The target is a bacterial DUF86 domain-containing protein.

Target sequence: MRRENRCGRHGPGAAGRGATRLPGIDRQGETAVSASLQALATDALRKATATLDLLRHSVSRYRPYDAKREYTPDELEPYDAMCDRFIRAVEMSVRLMRTIERLAFGDASVTFRDLLHRMEKLELVSSTGLWIDMRDVRNRVVHDYLPEQVAALYADIAGPYASELFSFGEKAASWLRGLEES

Starting binder, a 65-residue minibinder: DEDDDDDDDDDFDDELDPEEIAFILAQLGPKLTEEQRQYIIRWFAKNFGVDAKELYELFEKKLSQ

Modelled complex:
Amino acid sequence: MRRENRCGRHGPGAAGRGATRLPGIDRQGETAVSASLQALATDALRKATATLDLLRHSVSRYRPYDAKREYTPDELEPYDAMCDRFIRAVEMSVRLMRTIERLAFGDASVTFRDLLHRMEKLELVSSTGLWIDMRDVRNRVVHDYLPEQVAALYADIAGPYASELFSFGEKAASWLRGLEES
Amino acid sequence: DEDDDDDDDDDFDDELDPEEIAFILAQLGPKLTEEQRQYIIRWFAKNFGVDAKELYELFEKKLSQ
Repeated sequence: MRRENRCGRHGPGAAGRGATRLPGIDRQGETAVSASLQALATDALRKATATLDLLRHSVSRYRPYDAKREYTPDELEPYDAMCDRFIRAVEMSVRLMRTIERLAFGDASVTFRDLLHRMEKLELVSSTGLWIDMRDVRNRVVHDYLPEQVAALYADIAGPYASELFSFGEKAASWLRGLEES
Repeated sequence: DEDDDDDDDDDFDDELDPEEIAFILAQLGPKLTEEQRQYIIRWFAKNFGVDAKELYELFEKKLSQ
């Protein structure tokens, strides 16, 4: 049970204020936090890159979906794999965004829209609207789609959605490398 | 109020596991003073919404490995 609290024994740090205000001590703590966040971001980038590589493979083999054609279960497997890889790529990309956000801004925003605005300020995403569309695709139940809607969905995944995901991955990698070399 | 919280219901699994955080932090831990370790643990616990005591215990365990 998460309770904010009510720690009734907050001994405020008033007594330690004068003794612990040495800049070197505070700077050492901030440097260690920054190094730790960079390690977390590097790991998140590795995981996101792995999912993006799998999605890239599916997109490279993509053939347009024909709403009028009957497909066997075997013929549908590549489309199912592409959708699963897309969903995973979005999830890992957003996790990477959260580590970048903490590294760049020192905290985490509450809403996904606010996260995307920060990513746009860092020039890591092309459009907040596009990422909100991708989240909505992830949240939708596929069986609610008409065949023509499914055809458009697969085209969007293999086209503009994949392009944005790959662009994000490259920009995030460059951003992290630039931070390490500074 | 332009904040559309209903549209921004974030159900992404974007939180890191406390053991994963502790593992990464433990790689830096041998170079840190106990005071720095306490500072880092509290900062990460607050910023990642994790219990500080749990994170410290996992961190100590990873350091001893």

Every structure and binding effect described here is computed, and none is measured.

We begin with D3N, whose predicted effect on binding is neutral. The starting binder has no reliable placement on the target, and the mutant's N3, a loop residue, finds no lasting contact. The starting sequence remains the baseline, the best design so far.

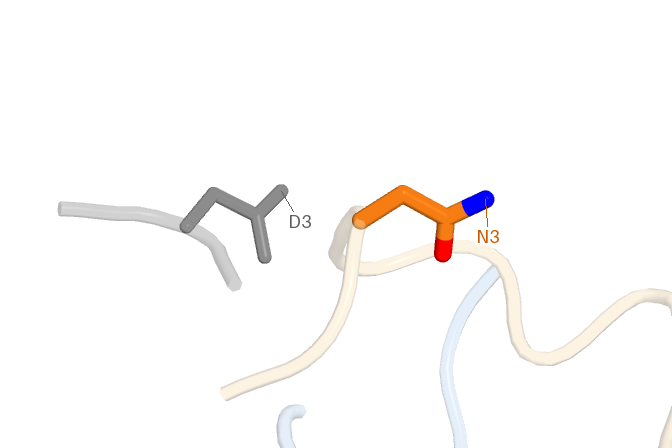
Binder swap D3N, with the old binder laid onto the new pose and no target residue in range; close-ups show old side chains in gray, new ones in orange and target residues in blue. Each close-up shows one of several predicted models, with close polar atoms joined by dashes; only those that persist from model to model count as bonds in the text.

Taken alone, the Y56W mutant may well bind more tightly than the baseline, according to the prediction. W56 sits in the binder's third helix and makes no steady contact with the target, so contacts do not explain the gain. The larger ring might steady the binder's own fold. Y56W is carried forward.

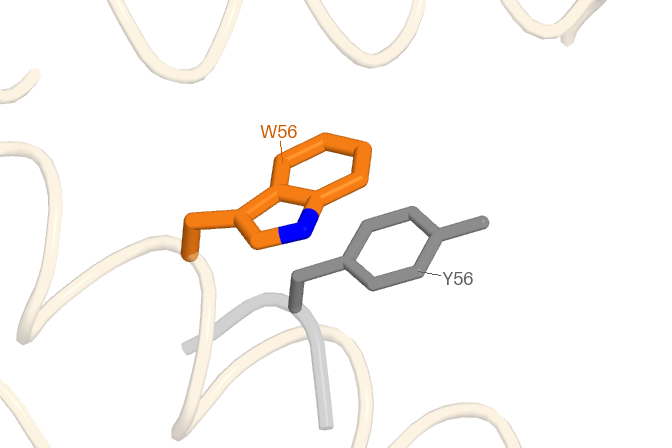
Binder swap Y56W, with no target residue near enough to draw.

Together, N47Y and F48Q probably leave the binder with much weaker predicted binding. In the baseline's second helix, N47 hydrogen-bonds to target R102 and the backbone of target G106, while F48 lies against target L40 and R102. The mutant cannot be placed reliably. Losing either the amide's hydrogen bonds or the ring's nonpolar surface could be responsible.

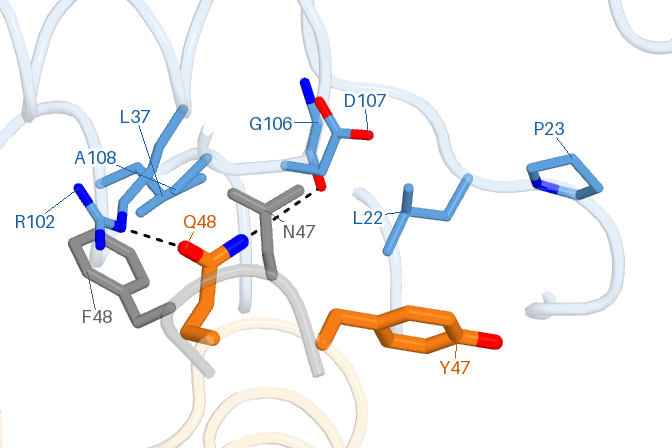
Binder swaps N47Y and F48Q, with target L37, R102, G106 and nearby residues.

The predicted effect of D9V with D14F is positive. Both lie in the binder's opening loop. D9 grazes target T111, and V9 only brushes V110 and T111. Binder D14 touches target V94 and forms a salt bridge with R98, whereas F14 rests against target E91, V94, R95 and R138 and hydrogen-bonds to R95 through its backbone. Binder E15 also comes to lie against target R98, while binder D13 loses its salt bridge with R95.

Long charged side chains have nonpolar stems that can support a ring. F14 is thus the likelier contributor, though the swaps are not tested apart. Both join the baseline.

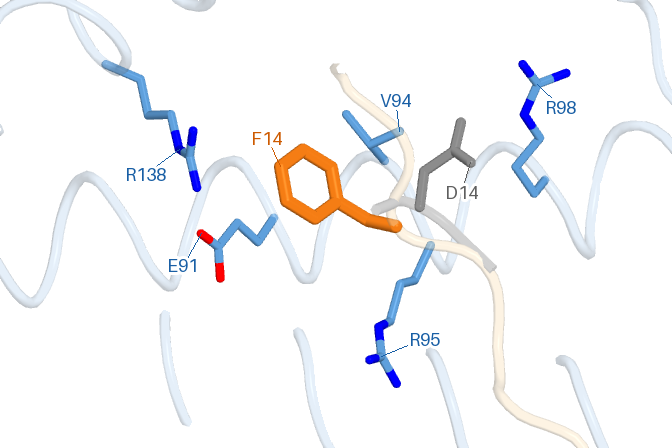
Binder swap D14F, with target E91, V94, R95, R98 and R138.

On its own, E20D is predicted to bind far less tightly than the baseline. E20, in the binder's first helix, forms salt bridges with target K47 and R95, but D20 hardly reaches either. The charge is the same and the side chain is one carbon shorter, which suggests that reach matters here.

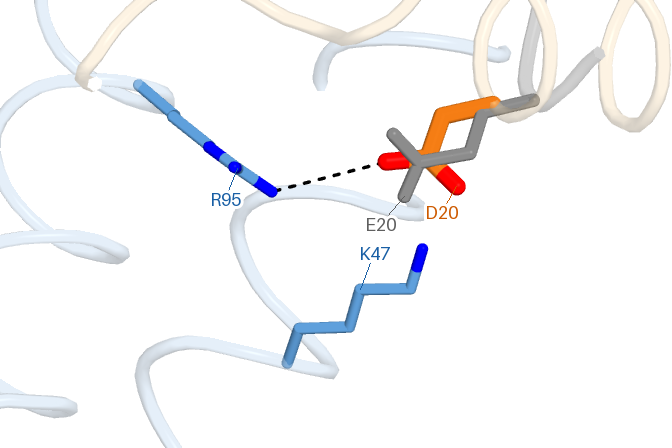
Binder swap E20D, with target K47 and R95.

Y39I with W43R probably leaves the binder far weaker, as modelled. In the baseline's second helix, Y39 covers target G29 and V33, and W43 covers target V33 and L37. The mutant has no dependable pose. It removes two broad rings and brings a charge to a nonpolar patch, and either change could hurt.

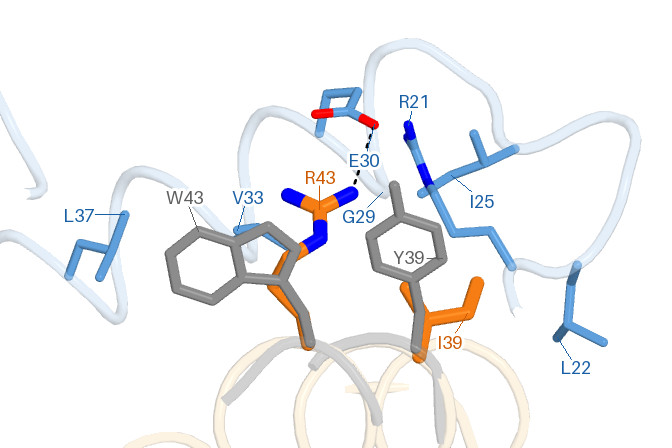
Binder swaps Y39I and W43R, with target G29, V33, L37 and nearby residues.

The computed effect of L16F on binding is positive. In the binder's loop, L16 touches target L40, while F16 keeps that contact and extends to R95 and T99. The pose shifts: binder F48 gains target L37, and binder E15 loses its packing on target R98 and its salt bridges with R98 and R102. The wider nonpolar contact apparently outweighs those lost charge pairs. L16F enters the baseline.

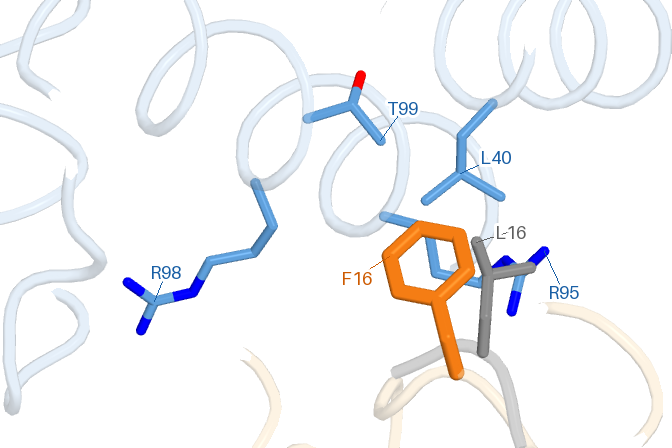
Binder swap L16F, with the old binder laid onto the new pose, beside target L40, R95, R98 and T99.

The mutant carrying D13N and W43Y is expected to bind about as tightly as the baseline. Binder D13 has no steady contact at this stage, and N13 gains a hydrogen bond to target R98. Y43 keeps target V33 but loses the L37 contact that W43 makes. Elsewhere, binder F12 gains target V90 and E15 gains polar links to R95 and R102, while binder F14 loses packing on R95 and N47 loses a hydrogen bond to R102. Gains and losses may cancel, and neither swap is kept.

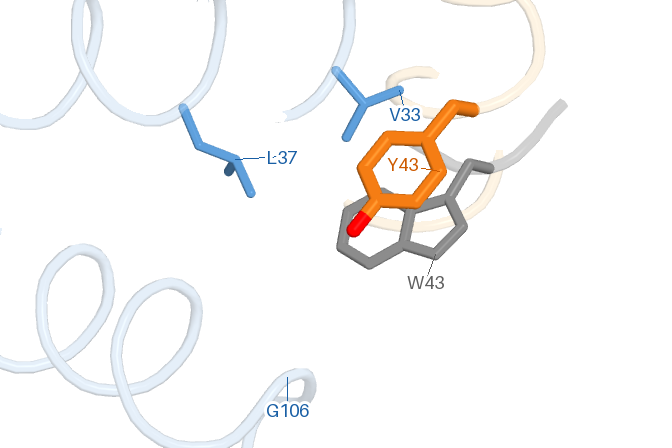
Binder swap W43Y, with target V33, L37 and G106.

I40S probably leaves the binder holding on less tightly, by prediction. I40, in the binder's second helix, sits snugly against target A32 and V33, which the small, polar serine only skims. New contacts from binder L32 to target A32 and from binder Q36 to target Q28 do not appear to compensate.

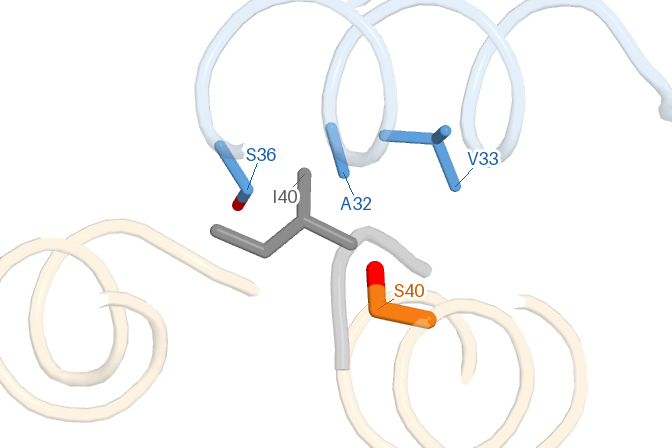
Binder swap I40S, with target A32, V33 and S36.

The predicted effect of I24Q is strongly negative. From the binder's first helix, I24 nestles against target A39, L40 and D43, and Q24 retains only L40. The pose moves, and binder F14 loses target V94. There are gains, including a salt bridge from binder D13 to target R98, but a polar amide seems a poor substitute for compact hydrocarbon here.

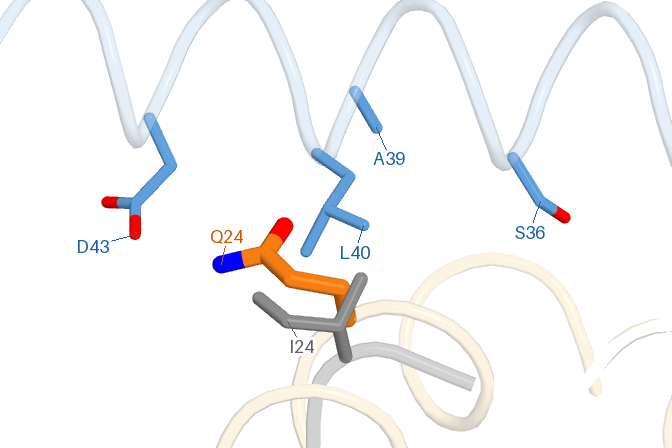
Binder swap I24Q, with target S36, A39, L40 and D43.

Combining F12Y and I24K may well give much looser binding than the baseline, the prediction says. The binder's loop residue F12 leans on target F112 and R135, whereas Y12 has no lasting contact. K24 touches target L40 and D43 but loses A39, and the pose shifts. Despite the nearby acid, lysine forms no salt bridge with D43. This fits a nonpolar preference at binder position 24, although the added hydroxyl at 12 may share the blame.

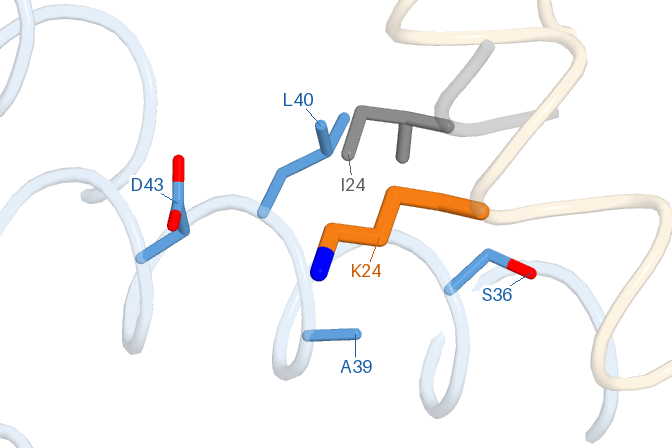
Binder swap I24K, with target S36, A39, L40 and D43.

E20Q with L32K probably leaves the binder with far lower predicted affinity. Binder E20 lies close to the like-charged target D43. Q20 replaces that repulsion with a hydrogen bond but gives up the salt bridges to target K47 and R95. In a binder loop, K32 presses on target A32 more than L32 does, while binder I40 loses target V33. Read alongside E20D, this suggests that position 20 needs both length and charge, though L32K clouds the comparison.

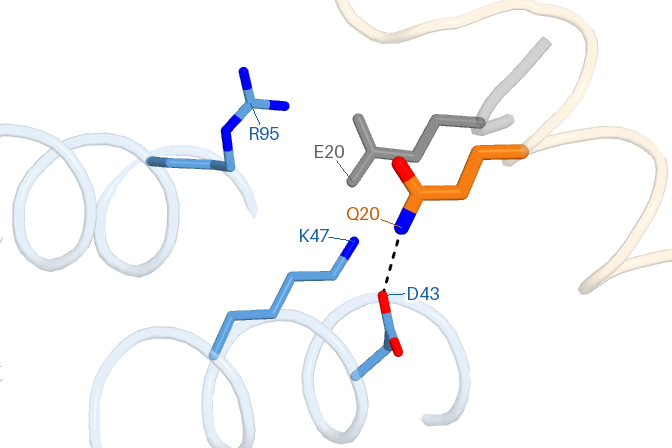
Binder swap E20Q, with target D43, K47 and R95.

The modelled effect of L28Y on binding is negative. In the binder's first helix, both leucine and tyrosine lie against target A35 and S36, so the contacts offer no explanation. The bulkier ring may simply fit less well against these small residues.

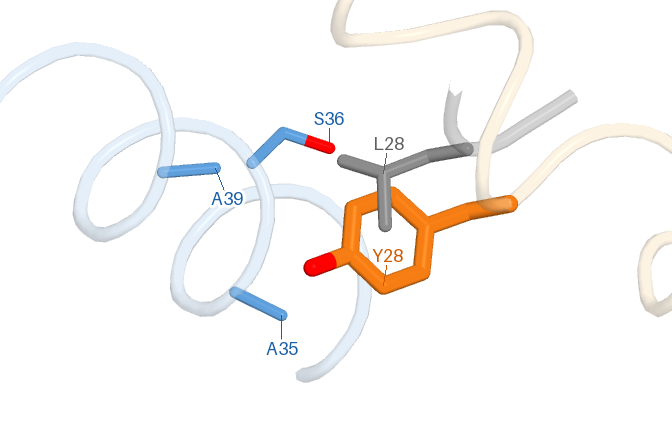
Binder swap L28Y, with target A35, S36 and A39.

Taken alone, E15Y is predicted to bind about as tightly as the baseline. Glutamate and tyrosine alike only graze target R95 from the binder's loop, so the side chain probably matters little in this pose. The baseline is unchanged.

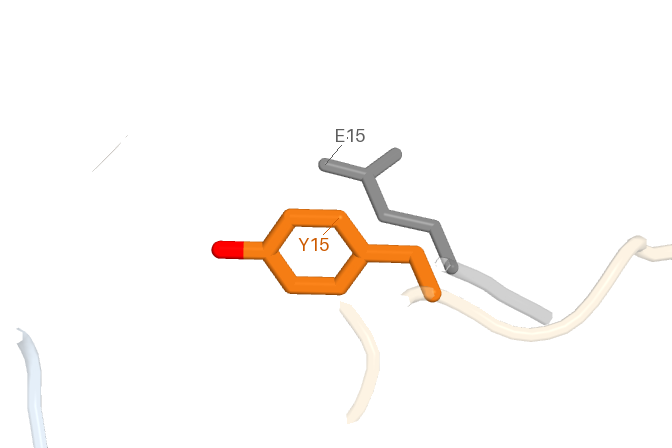
Binder swap E15Y, with no target residue near enough to draw.

D7G with I24V probably leaves the binder with tighter predicted binding. In the binder's loop, D7 brushes target R135 and G7 has no steady contact. V24 keeps the contacts of I24 with target A39, L40 and D43. As the pose shifts, binder F12 gains target V90 and binder D13 forms a salt bridge with R98, while binder N47 loses a hydrogen bond to R102. A more flexible loop or a smaller nonpolar side chain could allow this reseating, and we cannot tell which. Both swaps are kept.

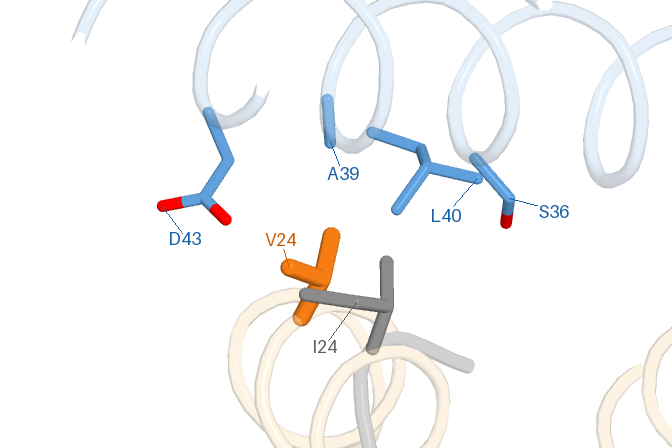
Binder swap I24V, with target S36, A39, L40 and D43.

The predicted effect of F12E with F44W is strongly negative. In the baseline, binder F12 lies among target V90, V94, F112, R135 and R138, and F44, in the second helix, meets target S36 and L37. The mutant has no trustworthy pose. Glutamate might pair with the arginines but cannot replace a ring's packing, and tryptophan may crowd its site. Either could explain the loss.

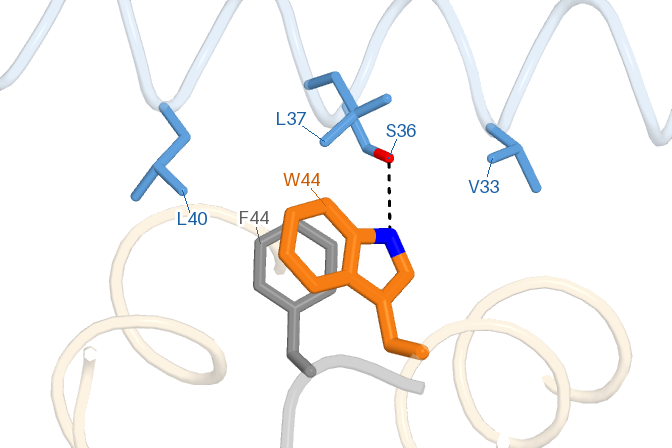
Binder swap F44W, with target V33, S36, L37 and L40.

The best design overall carries D7G, D9V, D14F, L16F, I24V and Y56W. It has a confidently modelled interface and is predicted to bind far better than the start.

Final sequence: DEDDDDGDVDDFDFEFDPEEIAFVLAQLGPKLTEEQRQYIIRWFAKNFGVDAKELWELFEKKLSQ

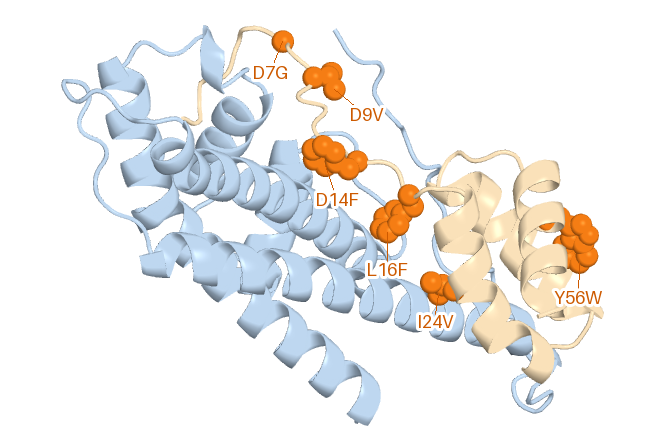
The final complex, with the target in pale blue, the binder in pale orange and side chains that differ from the start as orange spheres.

What does this target want from a binder? In the opening loop, the predictions favor phenylalanines at 12, 14 and 16, lying against a target surface that includes L40, V90, V94, F112 and several arginines. The evidence is cleanest at 16. In the binder's first helix, they favor a glutamate at 20 that reaches target K47 and R95, a compact nonpolar residue at 24 and leucine over tyrosine at 28.

In the binder's second helix, they favor nonpolar and aromatic side chains along target A32, V33, L37 and L40, supplied by Y39, I40, W43, F44 and F48, with N47 beside target R102. Only I40 is tested alone there.

The predictions argue against shortening or neutralizing binder E20, placing polar side chains at binder positions 24 or 40, and replacing the interface rings with charged or polar residues. Although this target surface is rich in arginine, they tend to favor nonpolar packing on it, supported by well-placed salt bridges.